# Side-chain recognition between a minibinder and a MerR family regulator

The starting design was a 94-residue minibinder set against a MerR family transcriptional regulator from Streptomyces.

Target sequence: MGKPASRLLSGARVGELTQLHGVTLGKLVKEGFLRRDENRRYTGVELICARALAALGTRASKAEADRDRRAVETIRRALEDGKITATTDLVVAQDQDFMTLTHTQGQRLDATFHLRDYMVLGVGAWLTEYQQREPQAFEVNALIAAA

Starting design: SSDAEDAENDRRFAKARRIYAKVAELKKRPDFDQAKYDEIMAKYPDLGNYRVRREDGKITVTGEASVEAVVDEAYNVAKKLAKAFGLEELLDED

Predicted starting complex, target first:
């Protein structure tokens, strides 16, 4: 039996926080975008990744799916390494192979000034919001994994 | 927004890009004042989540930011750069 999931989030709660339907969450796990434990529970890090997938929207091609998997993995690594601050954004180009984390207005302007079609995802703002709303998903054991 | 508003937003954004391009050239010089640049570029406005498209002389923004907010941000930073680095004449061009 796995360990108790008292510090993890149900799919229903993730759906409430991200506006993703439960069927969509299951599909995202099957397709390799999200991770969950044997009890279908999600870490706070995976909550942030789910929020990013909600903002990125539906994928129309394999290239978009591959881009979105790289975006989520970039966010996951940065959270686990403690590199997301309250002002961190992820810039994702929609029409070329480019994404980067930015931590200031100037970095974002520098990263986007030459792009024709891009998204800005406020991952730092999400982290700040969700740590306040679901502190147990980011407690010491979860925060060490997220930080 | 109207065609006139779209054209004005694109003009302002394009002007900001020209100023950024000139500053990028100045950054290559060994005497470039990096500390001044970093001070200007360190601000933290929160525009939320958004997508920007720039096609056919038109800039569009969807999501939590308006096109006006995105263009205003870019233009205001460009104004500060222009003043700090002696590029004020670019602010008056069409």

All structures and binding outcomes here were predictions, with no measured affinities behind them.

The binder's first strand paired with the target's backbone, joining Tyr50, Val52 and Arg54 to target Val120, Tyr118 and Arg116. Its helices gathered around the target segment from Gln105 to Phe113, where binder Glu73 formed a salt bridge with target Arg108. Each variant was compared with its parent, the best design up to that point.

## N49W

The prediction for N49W was essentially unchanged binding. In the loop before the binder's first strand, Asn49 had hydrogen-bonded to the backbone of target Gly122 and rested against Trp126. Tryptophan lost that bond but added target Ala55, Met119 and Leu121 to its packing, perhaps an even exchange. The parent was retained.

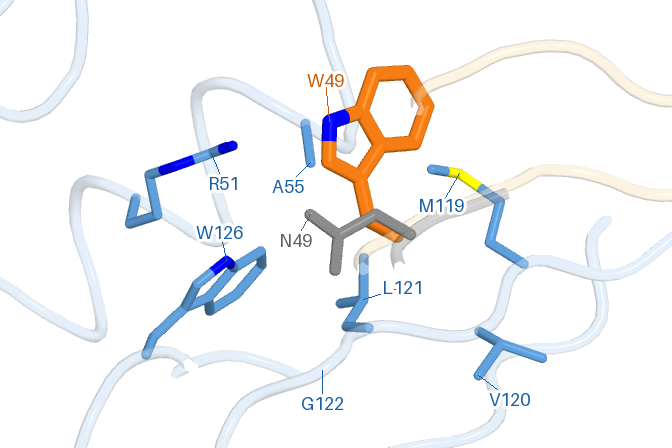
N49W near target Ala55, Met119, Leu121, Gly122 and Trp126, with the old side chain gray, the new one orange and target residues blue. These views use one predicted model apiece and draw its polar contacts as dashes; the text goes by what most predictions agree on, which may be fewer bonds.

## Y50Q

Against this target, Y50Q was computed to be unfavorable. Glutamine preserved the strand's backbone pairing and packing with target Val120, but lost the tyrosine's hydrogen bond to target Arg108. Although polar, the shorter side chain may have been unable to reach that partner. Tyrosine stayed.

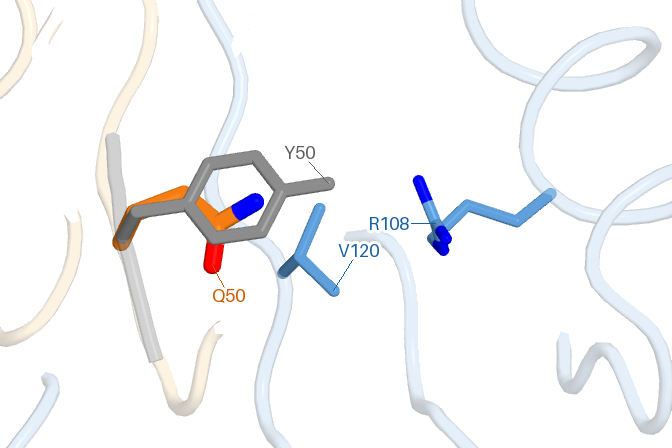
Y50Q beside target Arg108 and Val120.

## E55W

E55W seemed binding-neutral in the model and was not kept. Glu55, on the binder's first strand, only grazed target Arg116, and tryptophan found no lasting contact. Its large ring apparently had no target surface to cover.

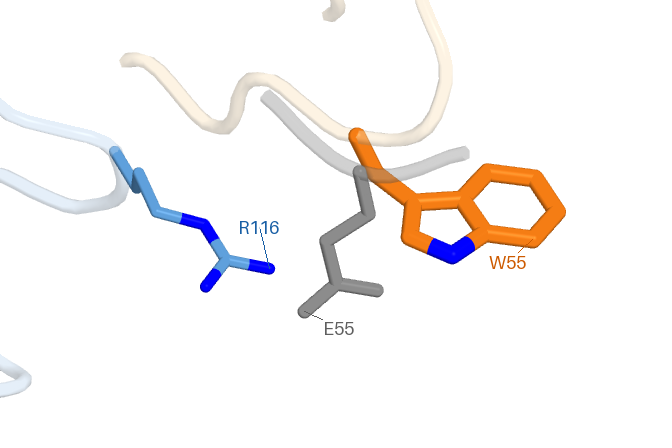
E55W with target Arg116.

## Y50T

For Y50T, the predicted result was reduced binding, so the parent stood. Threonine maintained the backbone hydrogen bond to target Val120, but lost both the packing there and the bond to target Arg108. Threonine generally suits strands, so this result, together with Y50Q, suggested that tyrosine's reach mattered beyond strand pairing alone.

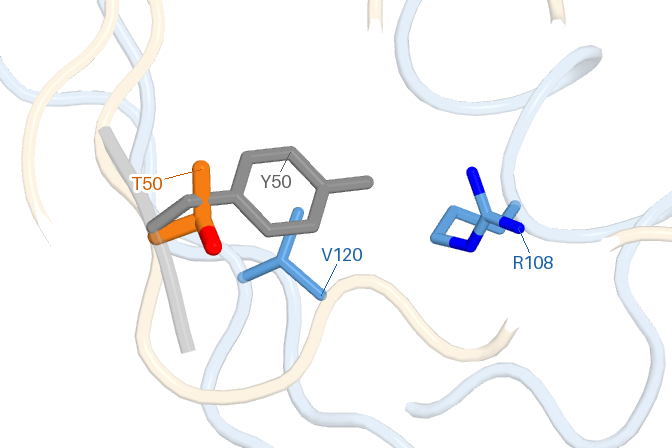
Y50T beside target Arg108 and Val120.

## A42S

A42S had no appreciable computed effect and was set aside. Ala42, in the binder's second helix, lay at the fringe of the interface near target Thr104. The added hydroxyl found no steady partner on the target.

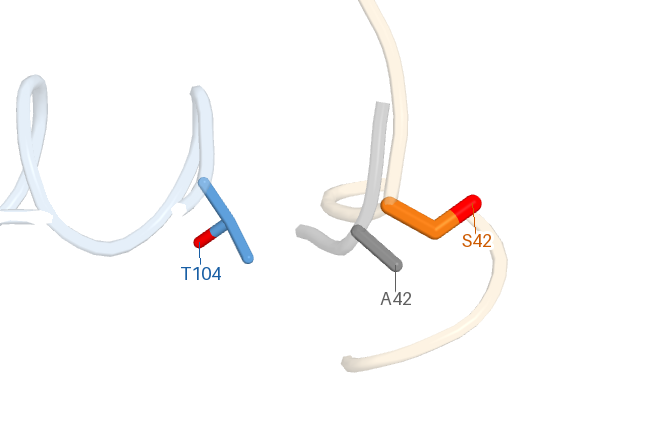
A42S with target Thr104.

## A21G

A21G appeared to leave predicted binding about the same. Ala21, in the binder's first helix, rested against target Phe113, whereas glycine scarcely reached the ring. The methyl group probably contributed little, though the parent kept it.

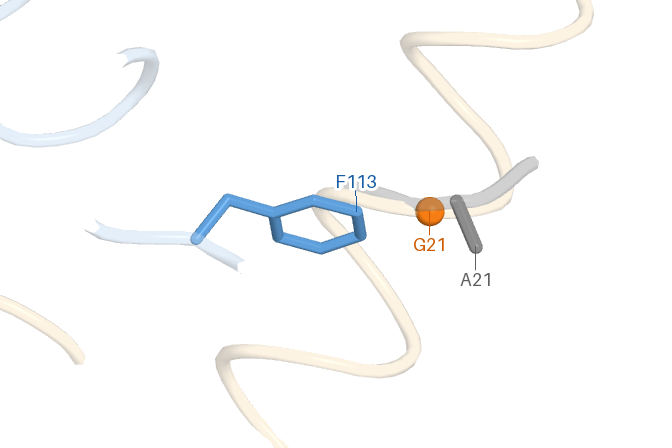
A21G beside target Phe113.

## A42R

The prediction for A42R was no real change in binding. Like alanine, arginine only brushed target Thr104 from the second helix, and its charge gained no partner across the interface. It was not carried forward.

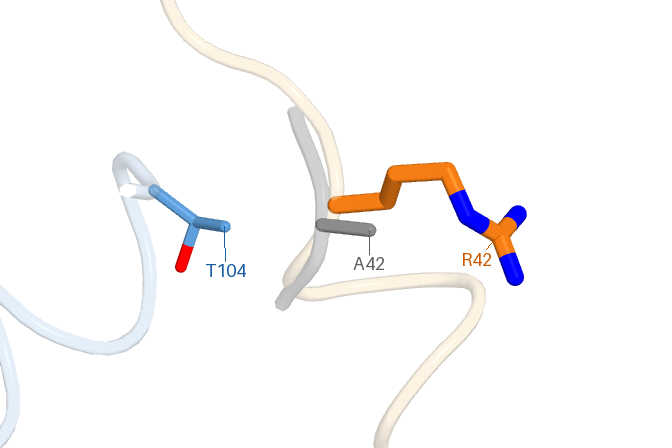
A42R with target Thr104.

## N49T

N49T was computed to be favorable and became the new parent. Threonine preserved the loop's hydrogen bond to target Gly122 and its contact with Trp126, while adding packing against target Leu121. A small side chain bearing both hydroxyl and methyl groups plausibly suited this mixed surface, where tryptophan had gained packing only at the cost of the bond.

Other contacts shifted too. The backbone of binder Tyr44 bonded to target Gln105, binder Asp46 approached target Asp89, and binder Arg53 lost its salt bridge to target Asp117.

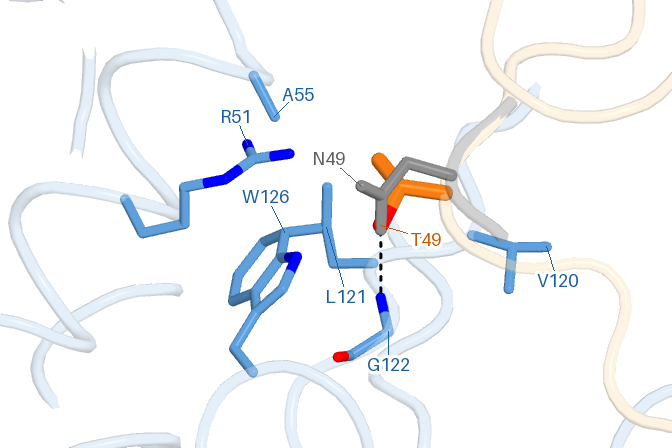
N49T among target Ala55, Val120, Leu121, Gly122 and Trp126.

## A42F

On the Thr49 parent, A42F seemed neutral for modelled binding and was dropped. Both alanine and phenylalanine made only glancing contact with target Gln105. With serine and arginine also tolerated, this helix position appeared to lie outside the working interface.

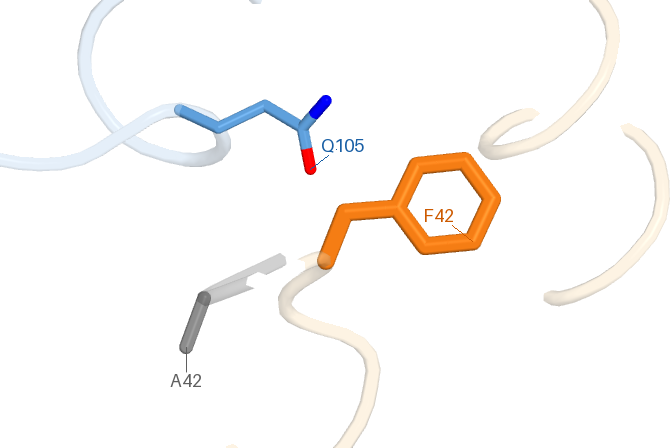
A42F with target Gln105.

## E93D

For E93D, the prediction was unaltered binding. Neither acid held a stable target contact from this loop near the binder's C-terminus, so shortening the side chain presumably mattered little. Glutamate remained.

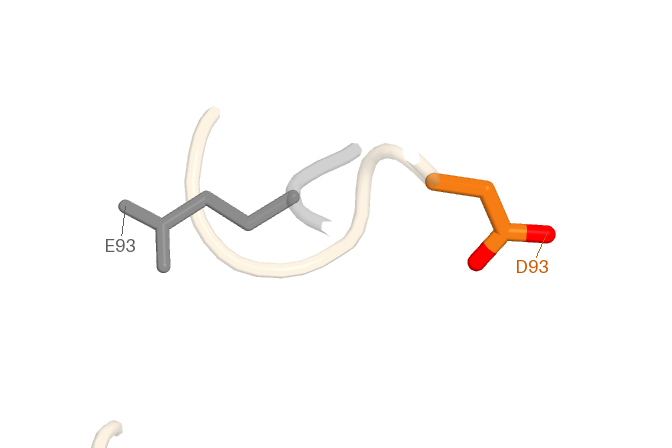
E93D with the old binder laid onto the new pose and no target residue close enough to draw.

## R51Y

R51Y had little computed effect and was not adopted. On the binder strand, Arg51 had lain against target Gln94 and Met119 and formed a salt bridge with Asp117. Tyrosine instead hydrogen-bonded to that aspartate and packed against it, Tyr118 and Met119. Binder Arg53 regained its bridge to target Asp117, possibly compensating for the lost charge.

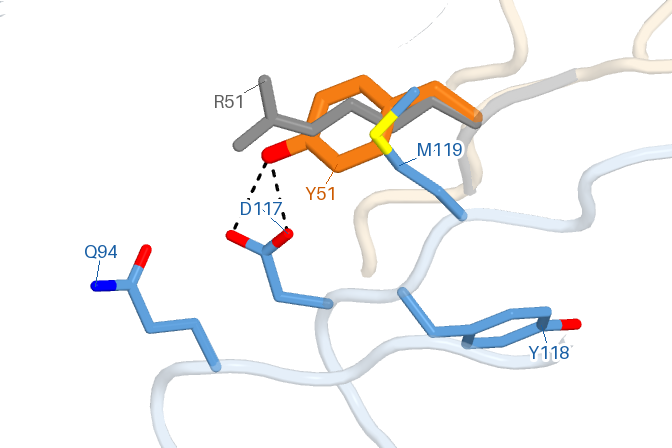
R51Y among target Gln94, Asp117, Tyr118 and Met119.

## D46P

D46P looked binding-neutral in the model, leaving the parent in place. Proline removed a negative charge in the binder loop from the vicinity of target Asp89 and settled against target Thr87. However, the backbone bond from binder Tyr44 to target Gln105 disappeared, as did packing between binder Met41 and target Leu109. These losses may have offset any relief of repulsion.

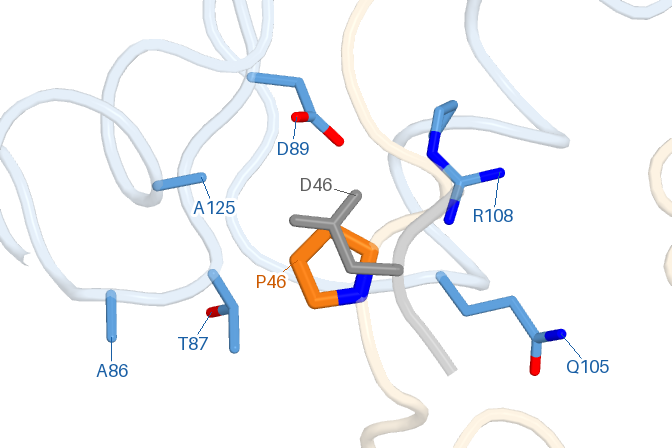
D46P near target Thr87, Asp89, Gln105 and Arg108.

## A74I

The predicted result for A74I was comparable binding, and alanine stayed. From the binder's third helix, isoleucine packed against target Leu109, which alanine had hardly reached. The contacts did not explain why this added hydrophobic packing brought no benefit.

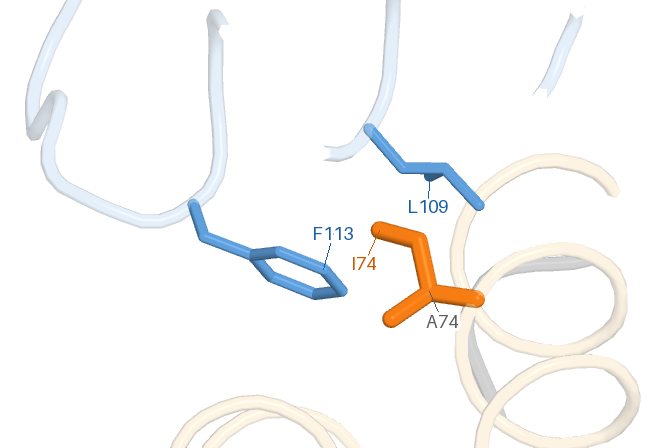
A74I near target Leu109 and Phe113.

## Y20L

Y20L was favorable by prediction and joined Thr49 in the parent. Tyr20, in the binder's first helix, had packed against target Leu109 and Phe113 at the start, but only against Phe113 in the Thr49 parent. Leucine engaged both, suggesting that a compact aliphatic group fitted this hydrophobic patch better.

New hydrogen bonds may also have contributed: binder Arg17 reached the backbone of target Thr112, and the backbones of binder Met41 and Lys43 bonded to target Thr104 and Gln105. Binder Tyr44 lost its own bond to that glutamine.

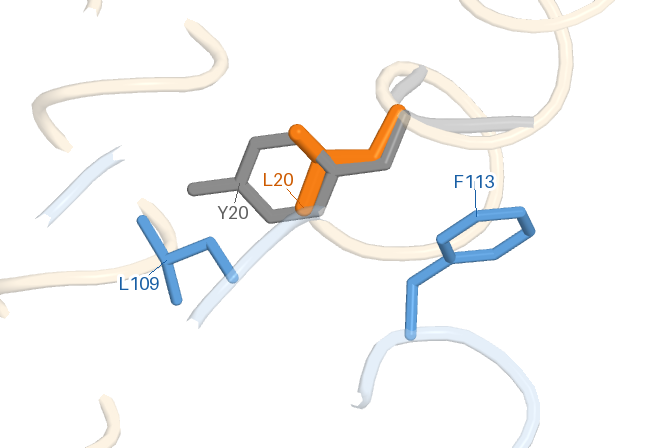
Y20L beside target Leu109 and Phe113.

## Y44P

Y44P seemed to help modelled binding and was carried forward with Leu20 and Thr49. In the binder loop, Tyr44 had leaned on target Thr87, His103 and Thr104, whereas proline only skimmed Thr87 and Gln105. Its binder neighbor Pro45 shifted from target Gln105 onto Thr87 and Thr104. Because direct contact at position 44 diminished, the benefit may have come from proline restraining the loop in a suitable shape.

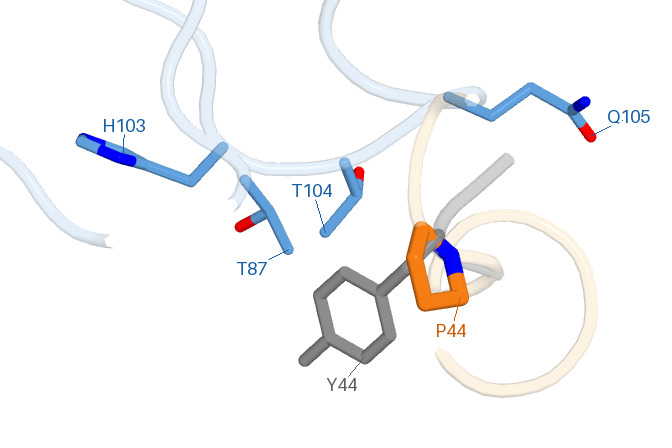
Y44P near target Thr87, His103, Thr104 and Gln105.

## R51H

For R51H, predicted binding stayed about level, and arginine was retained. Histidine kept the strand's contact with target Met119, lost that with Gln94, and replaced the salt bridge to Asp117 with a hydrogen bond. As with R51Y, binder Arg53 took up a bridge to that aspartate, which may have cushioned the substitution.

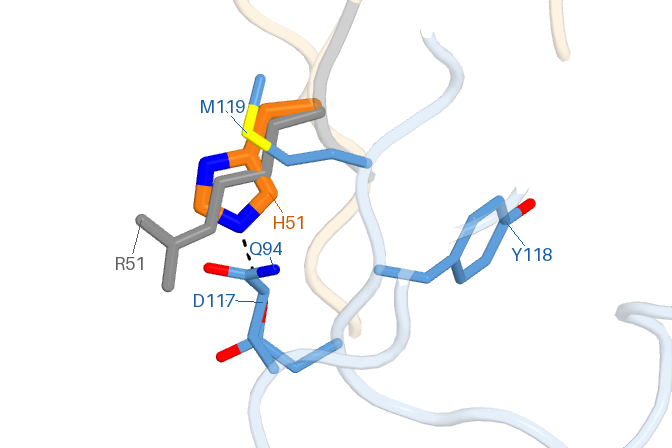
R51H among target Gln94, Asp117, Tyr118 and Met119.

## The resulting design and the target's preferences

The best design combined Y20L, Y44P and N49T. It was predicted to bind far better than the starting design, and its interface was modelled with confidence.

Final design: SSDAEDAENDRRFAKARRILAKVAELKKRPDFDQAKYDEIMAKPPDLGTYRVRREDGKITVTGEASVEAVVDEAYNVAKKLAKAFGLEELLDED

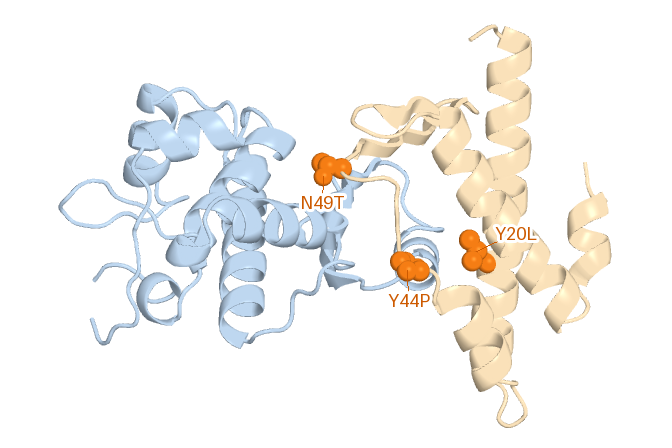
The whole final complex, with the target pale blue, the binder pale orange and side chains that differ from the start as orange spheres.

The predictions favored a binder strand paired with target Arg116, Tyr118 and Val120, carrying tyrosine at position 50 to reach target Arg108. They preferred threonine at binder position 49, combining a hydrogen bond to target Gly122 with packing against Leu121 and Trp126. Leucine suited position 20, facing target Leu109 and Phe113, and proline suited loop position 44. Binder Arg17, Met41, Glu73 and Val77 also contacted the target in both the starting and final designs, although their importance went untested.

Binder position 51 accepted arginine, tyrosine or histidine, each offering a polar contact to target Asp117. The substitutions to avoid, by prediction, were those that shortened Tyr50 and lost its bond to target Arg108. Added bulk offered no expected gain at peripheral positions 42 and 55, nor did tryptophan at 49 or isoleucine at 74 despite their extra packing.